User: My minibinder covers a surface of a Streptomyces barstar (barnase inhibitor) domain-containing protein, where helices and loops rich in acidic residues lie beside a small hydrophobic patch.

The target is: MTIEQHLATIDLLCARDFPEQRGGSDVGFGGPGFHVAELATSVGLRSGDGAARERTAEDFDAWKESIARRLDDRWGPGQRSGLLAVSVRGERGEEIPEPWAMLSDLVHELCVWQAEVTGRWVALGVAERDETDEIRLIAVVTDTDPP

The starting binder is: MSERERYEIRRKERIRELIREVREYLDYVAENGSGGNSSRTIRHLRIYLRYLKRYRRRTDDPEIRDQLQDAIDYVERVIRVLEERRRRRRRRRG

Predicted starting complex, target first:
């Protein structure tokens, strides 16, 4: 996939109605008020090759930053969203709205923009649930304000 | 400036910001506690720990390496404290 194809996917999701129920989609999954696109998914990391995992994490981070630069050019500098405080607020019983609660389990940071035409939030991150799963480059589109 | 140079500058900025966020969060936990459910907090701290270690491996700047190591040590200490508190609570209930 090229960076232009990733940008086109993000644009598509900015315009697409949100699903009424959580479920899979042609680009990833979604639910009420949000879409998640899996822009790239690693292969072969479940075998536990730590060197391959580190190289892949570096590549995905570089891809994320390339996309982020293009979104900065479109919508102004994105804001880094720290998710550690969000996860603790949820642990203490504060209601954290989706998709932000889910994302706090998956990524250590997101870059977040507000898309100019739709006013929707767009977040970009590298998801790595744990050391036994694949690494994913994800884009999230939502009408729910970041917490 | 080249695209690679811009990427490395942004990476250093991201590392400093990550260290700051982690330290501020851990200071908050030390002052206010983790609340009633430490398991999710520990899981999220392990995500951050993995990235702190990953960045330390990649950076050559000795000041940044030292700051990353201090943050790693702090996160590890807090995880140990939270894990011990969970074990004590389980023993009292069980």
């Amino acid at each position: 996939m090229t960076i232009e194809q990733h940008l086109a996917t993000i644009d598509l999701l900015c315009a697409r109605d949100f699903p009424e129920q959580r479920g899979g989609s042609d680009v990833g999954f979604g639910g009420p008020g949000f879409h998640v696109a899996e822009l790239a998914t690693s292969v072969g990391l479940r075998s536990g090759d730590g060197a391959a995992r580190e190289r892949t994490a570096e590549d995905f981070d570089a891809w994320k930053e390339s996309i982020a630069r293009r979104l900065d050019d479109r919508w102004g500098p994105g804001q880094r969203s720290g998710l550690l405080a969000v996860s603790v607020r949820g642990e203490r019983g504060e209601e954290i709205p989706e998709p932000w609660a889910m994302l706090s389990d998956l990524v250590h940071e997101l870059c977040v923009w507000q898309a100019e035409v739709t006013g929707r939030w767009v977040a970009l991150g590298v998801a790595e649930r744990d050391e036994t799963d694949e690494i994913r480059l994800i884009a999230v589109v939502t009408d729910t304000d970041p917490p | 400036m080249s695209e690679r140079e811009r990427y490395e500058i942004r990476r250093k900025e991201r590392i400093r910001e990550l260290i700051r966020e982690v330290r501020e969060y851990l200071d908050y936990v030390a002052e206010n506690g983790s609340g009633g459910n430490s398991s999710r907090t520990i899981r999220h701290l392990r995500i951050y720990l993995r990235y702190l270690k990953r960045y330390r491996r990649r950076t050559d700047d000795p000041e940044i390496r030292d700051q990353l190591q201090d943050a790693i040590d702090y996160v590890e200490r807090v995880i140990r404290v939270l894990e011990e508190r969970r074990r004590r609570r389980r023993r009292r209930r069980g």

How do they fit together?

Advisor: The binder lays its first two helices across that surface, presenting mostly arginines and tyrosines. All structures and binding outcomes here are model predictions, so experiments might show something different.

User: What happens with methionine in place of Ile47?

Advisor: Ile47, on the binder's second helix, rests against the target's His108. The swap is predicted to boost binding, and this mutant becomes the working design. Methionine keeps that contact and also reaches target Val107, although binder Arg43 loses its salt bridge to target Asp105. The longer, flexible side chain probably fits this loop better.

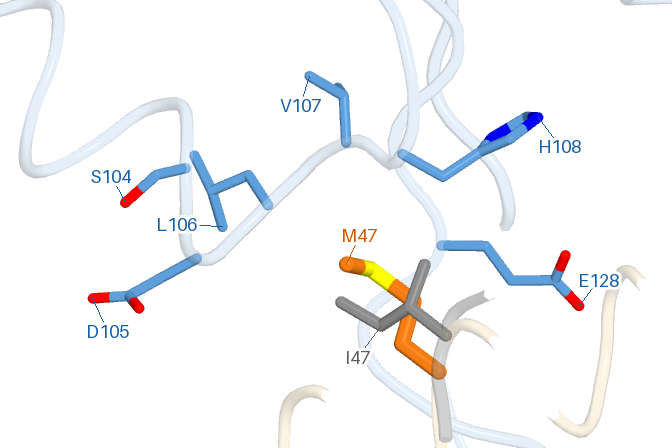
Methionine (orange) in place of Ile47 (gray), with target residues in blue, including Val107 and His108. Each close-up shows one of several predicted models, with close polar atoms joined by dashes; the text counts only contacts that most of the models share.

User: How about alanine in place of Val22 and methionine in place of Tyr25?

Advisor: Both sit on the first helix. Val22 grazes target Leu84, while Tyr25 lies against target Leu84, Val88 and Glu91 and hydrogen-bonds to the last. The pair brings a large predicted loss and is dropped. Ala22 has no stable contact, and Met25 keeps only Leu84 and Val88. Thinner coverage of the hydrophobic patch may be responsible, but the swaps cannot be judged separately.

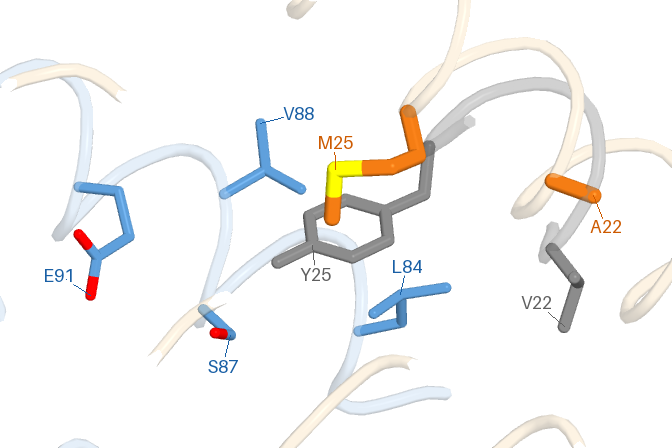
Alanine in place of Val22 and methionine in place of Tyr25, near target Leu84, Val88 and Glu91.

User: And isoleucine in place of Arg14, with phenylalanine in place of Tyr51?

Advisor: Arg14, on the first helix, forms salt bridges with target Asp61, Glu65 and Glu109. Tyr51, on the second, touches target His108 and hydrogen-bonds to target Glu128. This mutant is far inferior by the score and is set aside. Ile14 makes no salt bridges, and Phe51 keeps His108 but lacks the hydroxyl for Glu128. Either polar loss, or both together, could explain it.

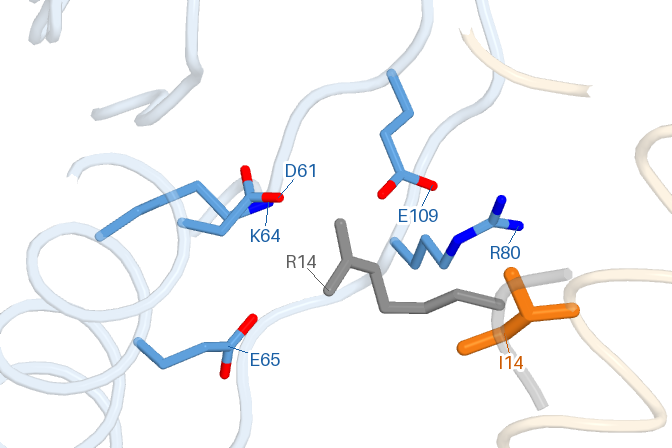
Isoleucine in place of Arg14, near target Asp61, Glu65 and Glu109.

User: What does arginine in place of Glu17 do?

Advisor: Glu17, on the first helix, only brushes target Arg80. The predicted effect is neutral, so the working design stands. Arginine skims target Arg80, Ser81 and Glu109, apparently too loosely here for the charge reversal to matter.

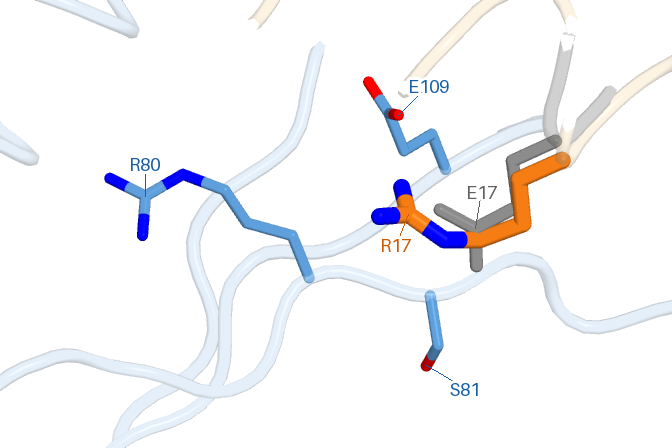
Arginine in place of Glu17, near target Arg80, Ser81 and Glu109.

User: Phenylalanine in place of Tyr28?

Advisor: This first-helix tyrosine leans on target Val88 and Arg92. The swap is predicted to be tolerated, without a gain, and is not kept. Phenylalanine holds both contacts and adds target Glu91, suggesting that the ring is sufficient without its hydroxyl.

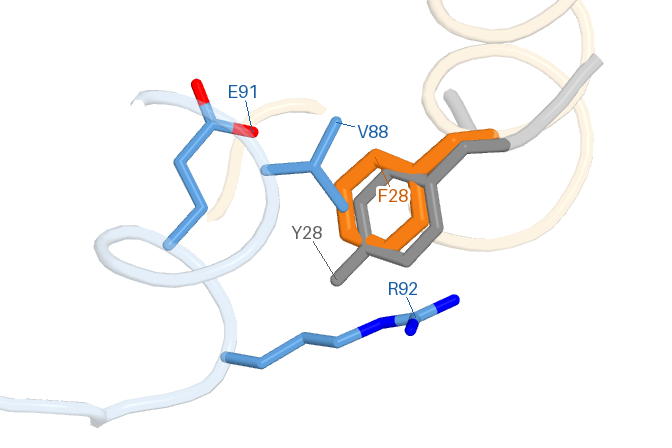
Phenylalanine in place of Tyr28, near target Val88, Glu91 and Arg92.

User: What about asparagine in place of Arg40?

Advisor: From the second helix, Arg40 hydrogen-bonds to target Ser104 and pairs with target Asp105. Predicted binding hardly moves, and Arg40 stays. Asparagine scarcely reaches Asp105, but binder Arg43 picks up a salt bridge to it, which may compensate.

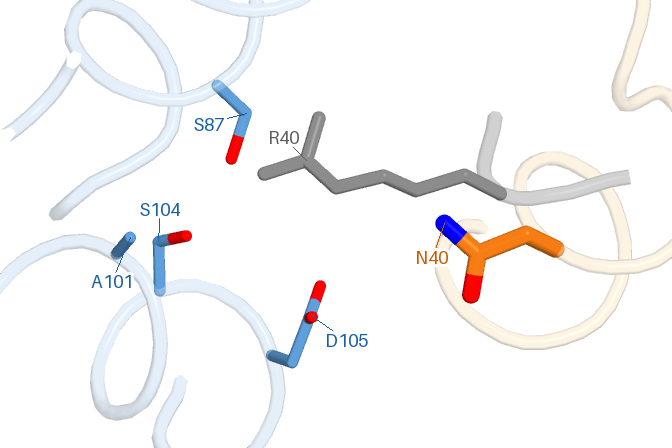
Asparagine in place of Arg40, near target Ser104 and Asp105.

User: And aspartate in place of Glu3?

Advisor: Glu3, early in the first helix, forms a salt bridge with target Arg69. The mutant is level by the score and is not adopted. The shorter aspartate almost loses touch with Arg69, so that bridge probably contributes little.

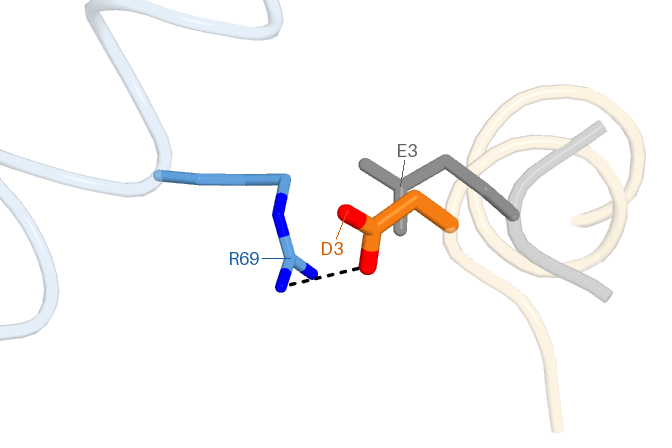
Aspartate in place of Glu3, near target Arg69.

User: How does threonine in place of Arg50 fare?

Advisor: Arg50, on the second helix, lies along target Glu128 and Asp130, holding Glu128 by a salt bridge and a backbone hydrogen bond. The swap is predicted to diminish binding, so arginine remains. Threonine makes only glancing contact with this acidic loop, and likely lacks both the reach and the charge to hold it.

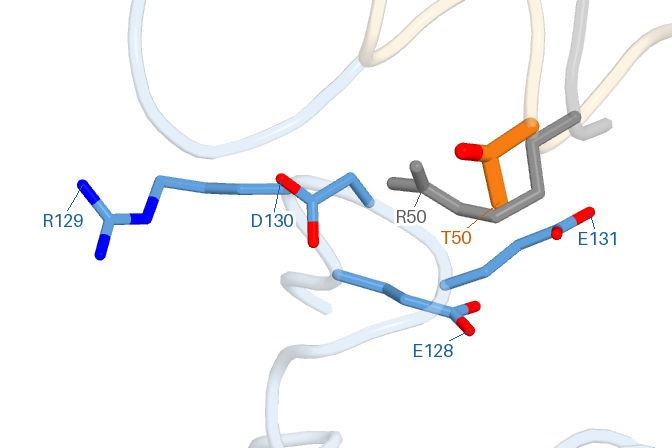
Threonine in place of Arg50, near target Glu128, Asp130 and Glu131.

User: What of asparagine in place of Glu21, together with serine in place of His44?

Advisor: Glu21, on the first helix, grazes target Gly82 and Leu84. His44, on the second, hydrogen-bonds to the target's Ser87, Asp105 and Ser104 backbone. The predicted effect is negative, and neither swap is kept. Asn21 sits much as glutamate does, while Ser44 loses those bonds and merely brushes Leu84. Serine may leave the site underfilled, though this mutant does not isolate it.

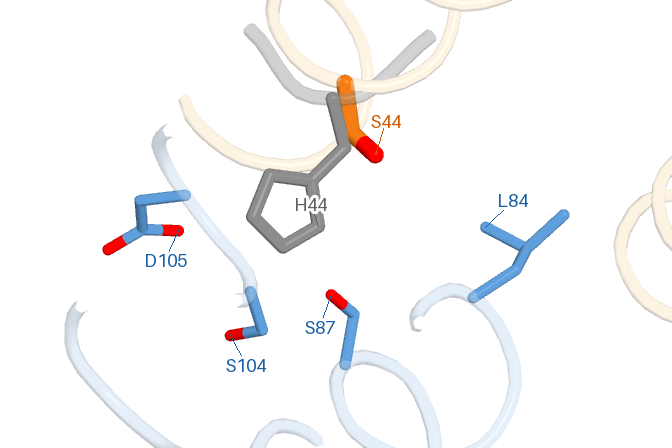
Serine in place of His44, near target Leu84, Ser87, Ser104 and Asp105.

User: Serine in place of Glu17?

Advisor: Glu17 still has just its faint contact with target Arg80. There is no appreciable predicted gain or loss, so nothing carries forward. Serine finds no lasting partner, which suggests the glutamate adds little.

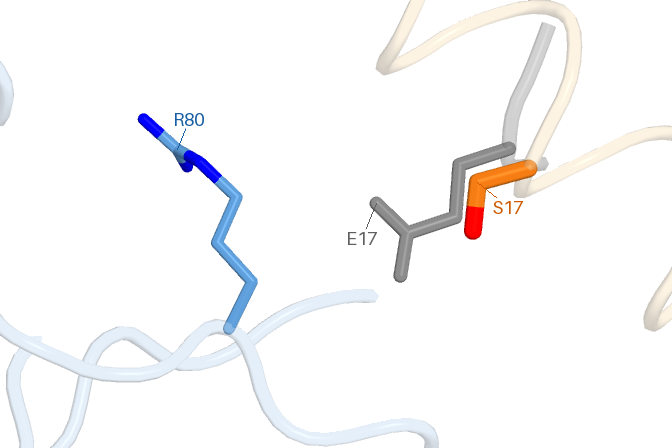
Serine in place of Glu17, near target Arg80.

User: What about glutamate in place of Arg14 and threonine in place of Leu18?

Advisor: Arg14 bridges to target Asp61, Glu65 and Glu109, and Leu18, a helical turn along, touches target His108. The pair is predicted to be tolerated, but brings no advantage and is not retained. Glu14 lies against target Arg80, close to the like charge of Glu109, and Thr18 hydrogen-bonds to Arg80. These contacts may offset the lost bridges. Alternatively, Arg14 may be dispensable, which would point to binder Tyr51's hydroxyl in the earlier paired loss.

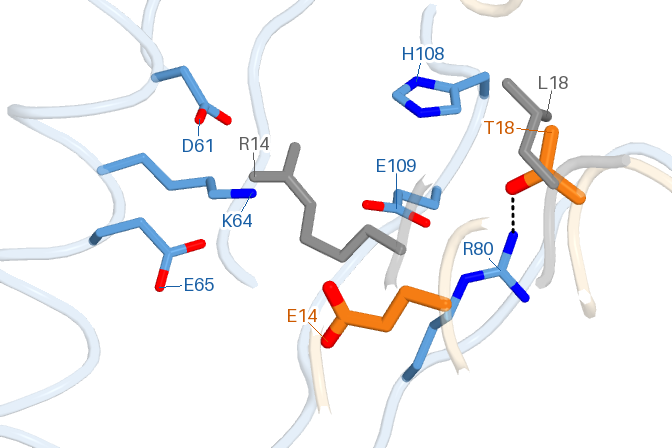
Glutamate in place of Arg14 and threonine in place of Leu18, near target Arg80, His108 and Glu109.

User: And asparagine in place of Arg54?

Advisor: The binder's Arg54, on the second helix, rests on target Glu54 and Ala57 and forms salt bridges with target Glu54 and Glu128. The swap is predicted to be severely damaging and is rejected. Asparagine only skims target Glu54 and Glu58. A long, positive side chain seems necessary to span the acidic helix and the acidic loop.

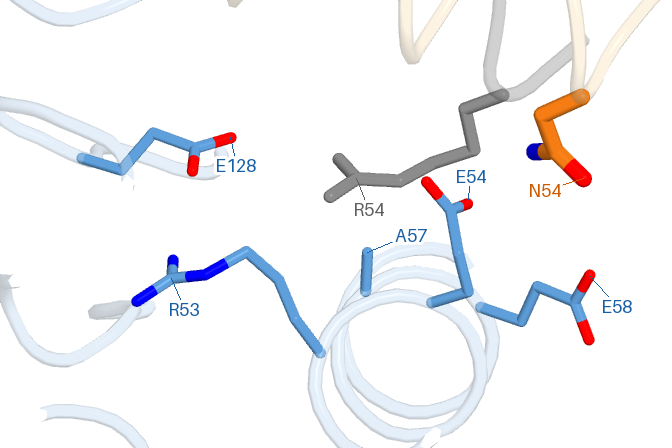
Asparagine in place of binder Arg54, near target Glu54, Ala57, Glu58 and Glu128.

User: What happens with arginine in place of Glu17 plus leucine in place of His44?

Advisor: Glu17 brushes target Arg80, and His44 has its hydrogen bonds to target Ser87, Ser104 and Asp105. The result is a predicted gain, and both swaps join Met47 in the working design. Arg17 now settles against Arg80 and forms a salt bridge with target Glu109, while Leu44 lightly touches histidine's former partners. Binder Arg40 also gains a bridge to target Glu91.

Since Arg17 alone is neutral, the gain appears to need leucine, by itself or in combination. Position 44 may depend more on bulk than on hydrogen bonds, which would fit the serine mutant too.

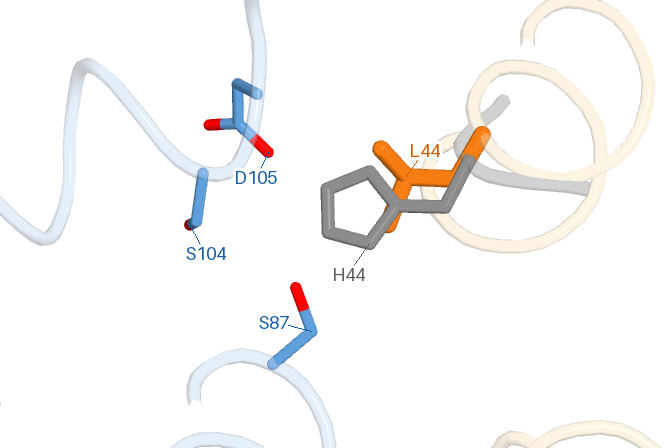
Leucine in place of His44, near target Ser87, Ser104 and Asp105.

User: How about alanine in place of Val22 with asparagine in place of Arg54?

Advisor: Val22 now sits against target Leu84, and Arg54 still links target Glu54 and Glu128. The predicted effect is strongly negative, leaving the working design as it is. The mutant cannot be placed reliably on the target, so its contacts are unknown. Asparagine alone gives a large predicted loss in the earlier design and could suffice here, while alanine's share is unresolved.

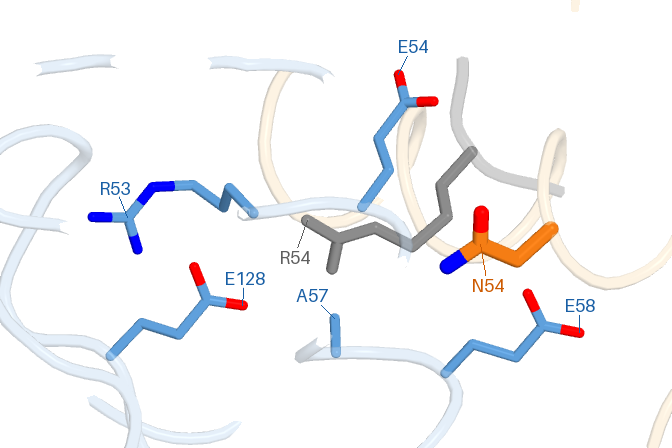
Asparagine in place of binder Arg54, with target Glu54, Ala57 and Glu128.

User: Aspartate in place of Glu21?

Advisor: Glu21 now contacts target Gly82 and Leu84 and hydrogen-bonds to the glycine's backbone. The two designs are about equal by the score, so glutamate stays. Aspartate retains only Leu84, implying that the hydrogen bond is worth little.

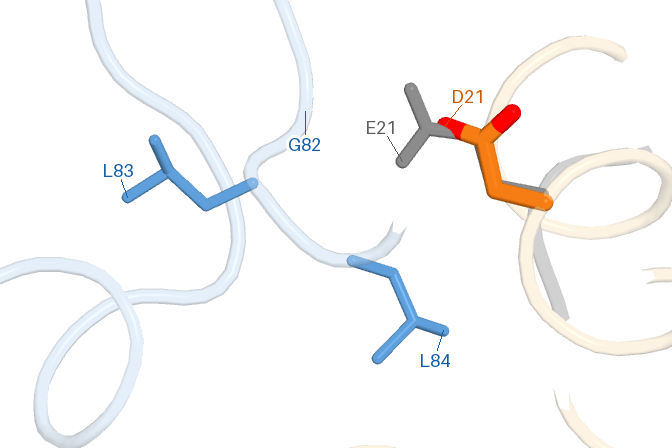
Aspartate in place of Glu21, near target Gly82 and Leu84.

User: What does histidine in place of Tyr48 do?

Advisor: Tyr48, on the second helix, nestles against target Leu84 and His108. The swap is predicted to be advantageous and enters the working design. Histidine touches the same residues, so its own contacts do not explain the gain. Elsewhere, binder Arg40 gains a hydrogen bond to target Ser104, and binder Arg43 engages the side chain and backbone of target Asp105. Perhaps the smaller ring lets the helix seat better.

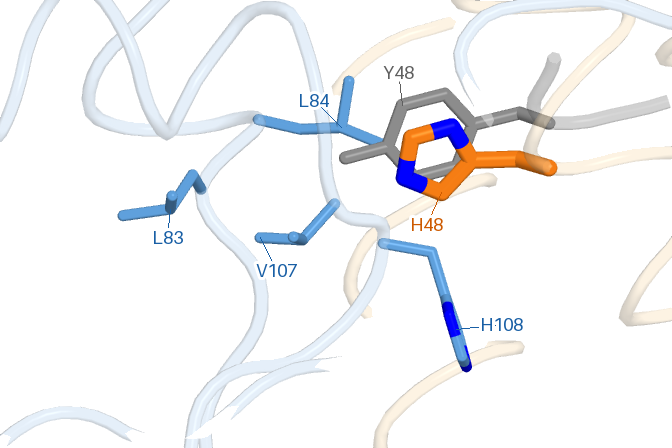
Histidine in place of Tyr48, near target Leu84 and His108.

User: And leucine in place of Arg10?

Advisor: Arg10, on the first helix, has only marginal contact with target Arg69. Predicted binding is essentially unchanged, and the swap is left out. Leucine makes no consistent contact, so this position seems peripheral.

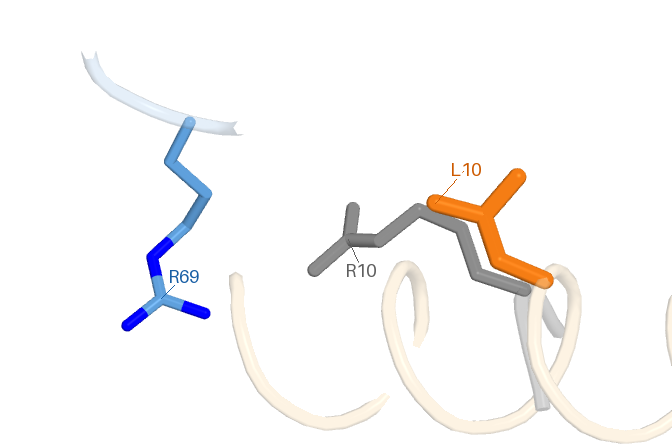
Leucine in place of Arg10, near target Arg69.

User: Which design comes out best overall?

Advisor: It is the working design carrying Arg17, Leu44, Met47 and His48: MSERERYEIRRKERIRRLIREVREYLDYVAENGSGGNSSRTIRLLRMHLRYLKRYRRRTDDPEIRDQLQDAIDYVERVIRVLEERRRRRRRRRG

It is far superior to the start by the score, and its interface is predicted with confidence.

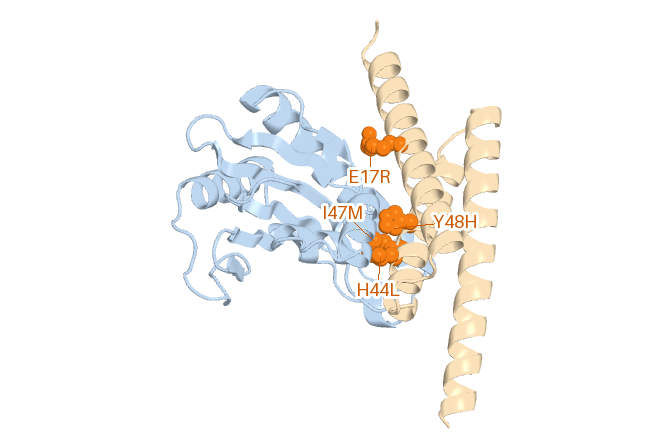
The final complex, with the target pale blue, the binder pale orange and the side chains that differ from the start as orange spheres.

User: So what does this target want from a binder?

Advisor: The predictions favor long, positive side chains on the second helix, most clearly Arg54 between target Glu54 and Glu128, and Arg50 along the Glu128 loop. Around target His108, they favor flexible methionine at binder position 47 and histidine over tyrosine at 48. Leucine at 44 does well when paired with arginine at 17, which reaches target Glu109.

On the first helix, the best design covers target Leu84, Val88 and Arg92 with rings at 25 and 28. Binder Val22, Tyr25 and Tyr51 are prudent to keep, although the evidence comes only from paired swaps. Positions 3, 10, 21, 28 and 40 each tolerate the single swap tried.

The predictions argue against short, neutral residues at 50 or 54 and, less certainly, against a tiny residue at 44 or reduced coverage of the hydrophobic patch.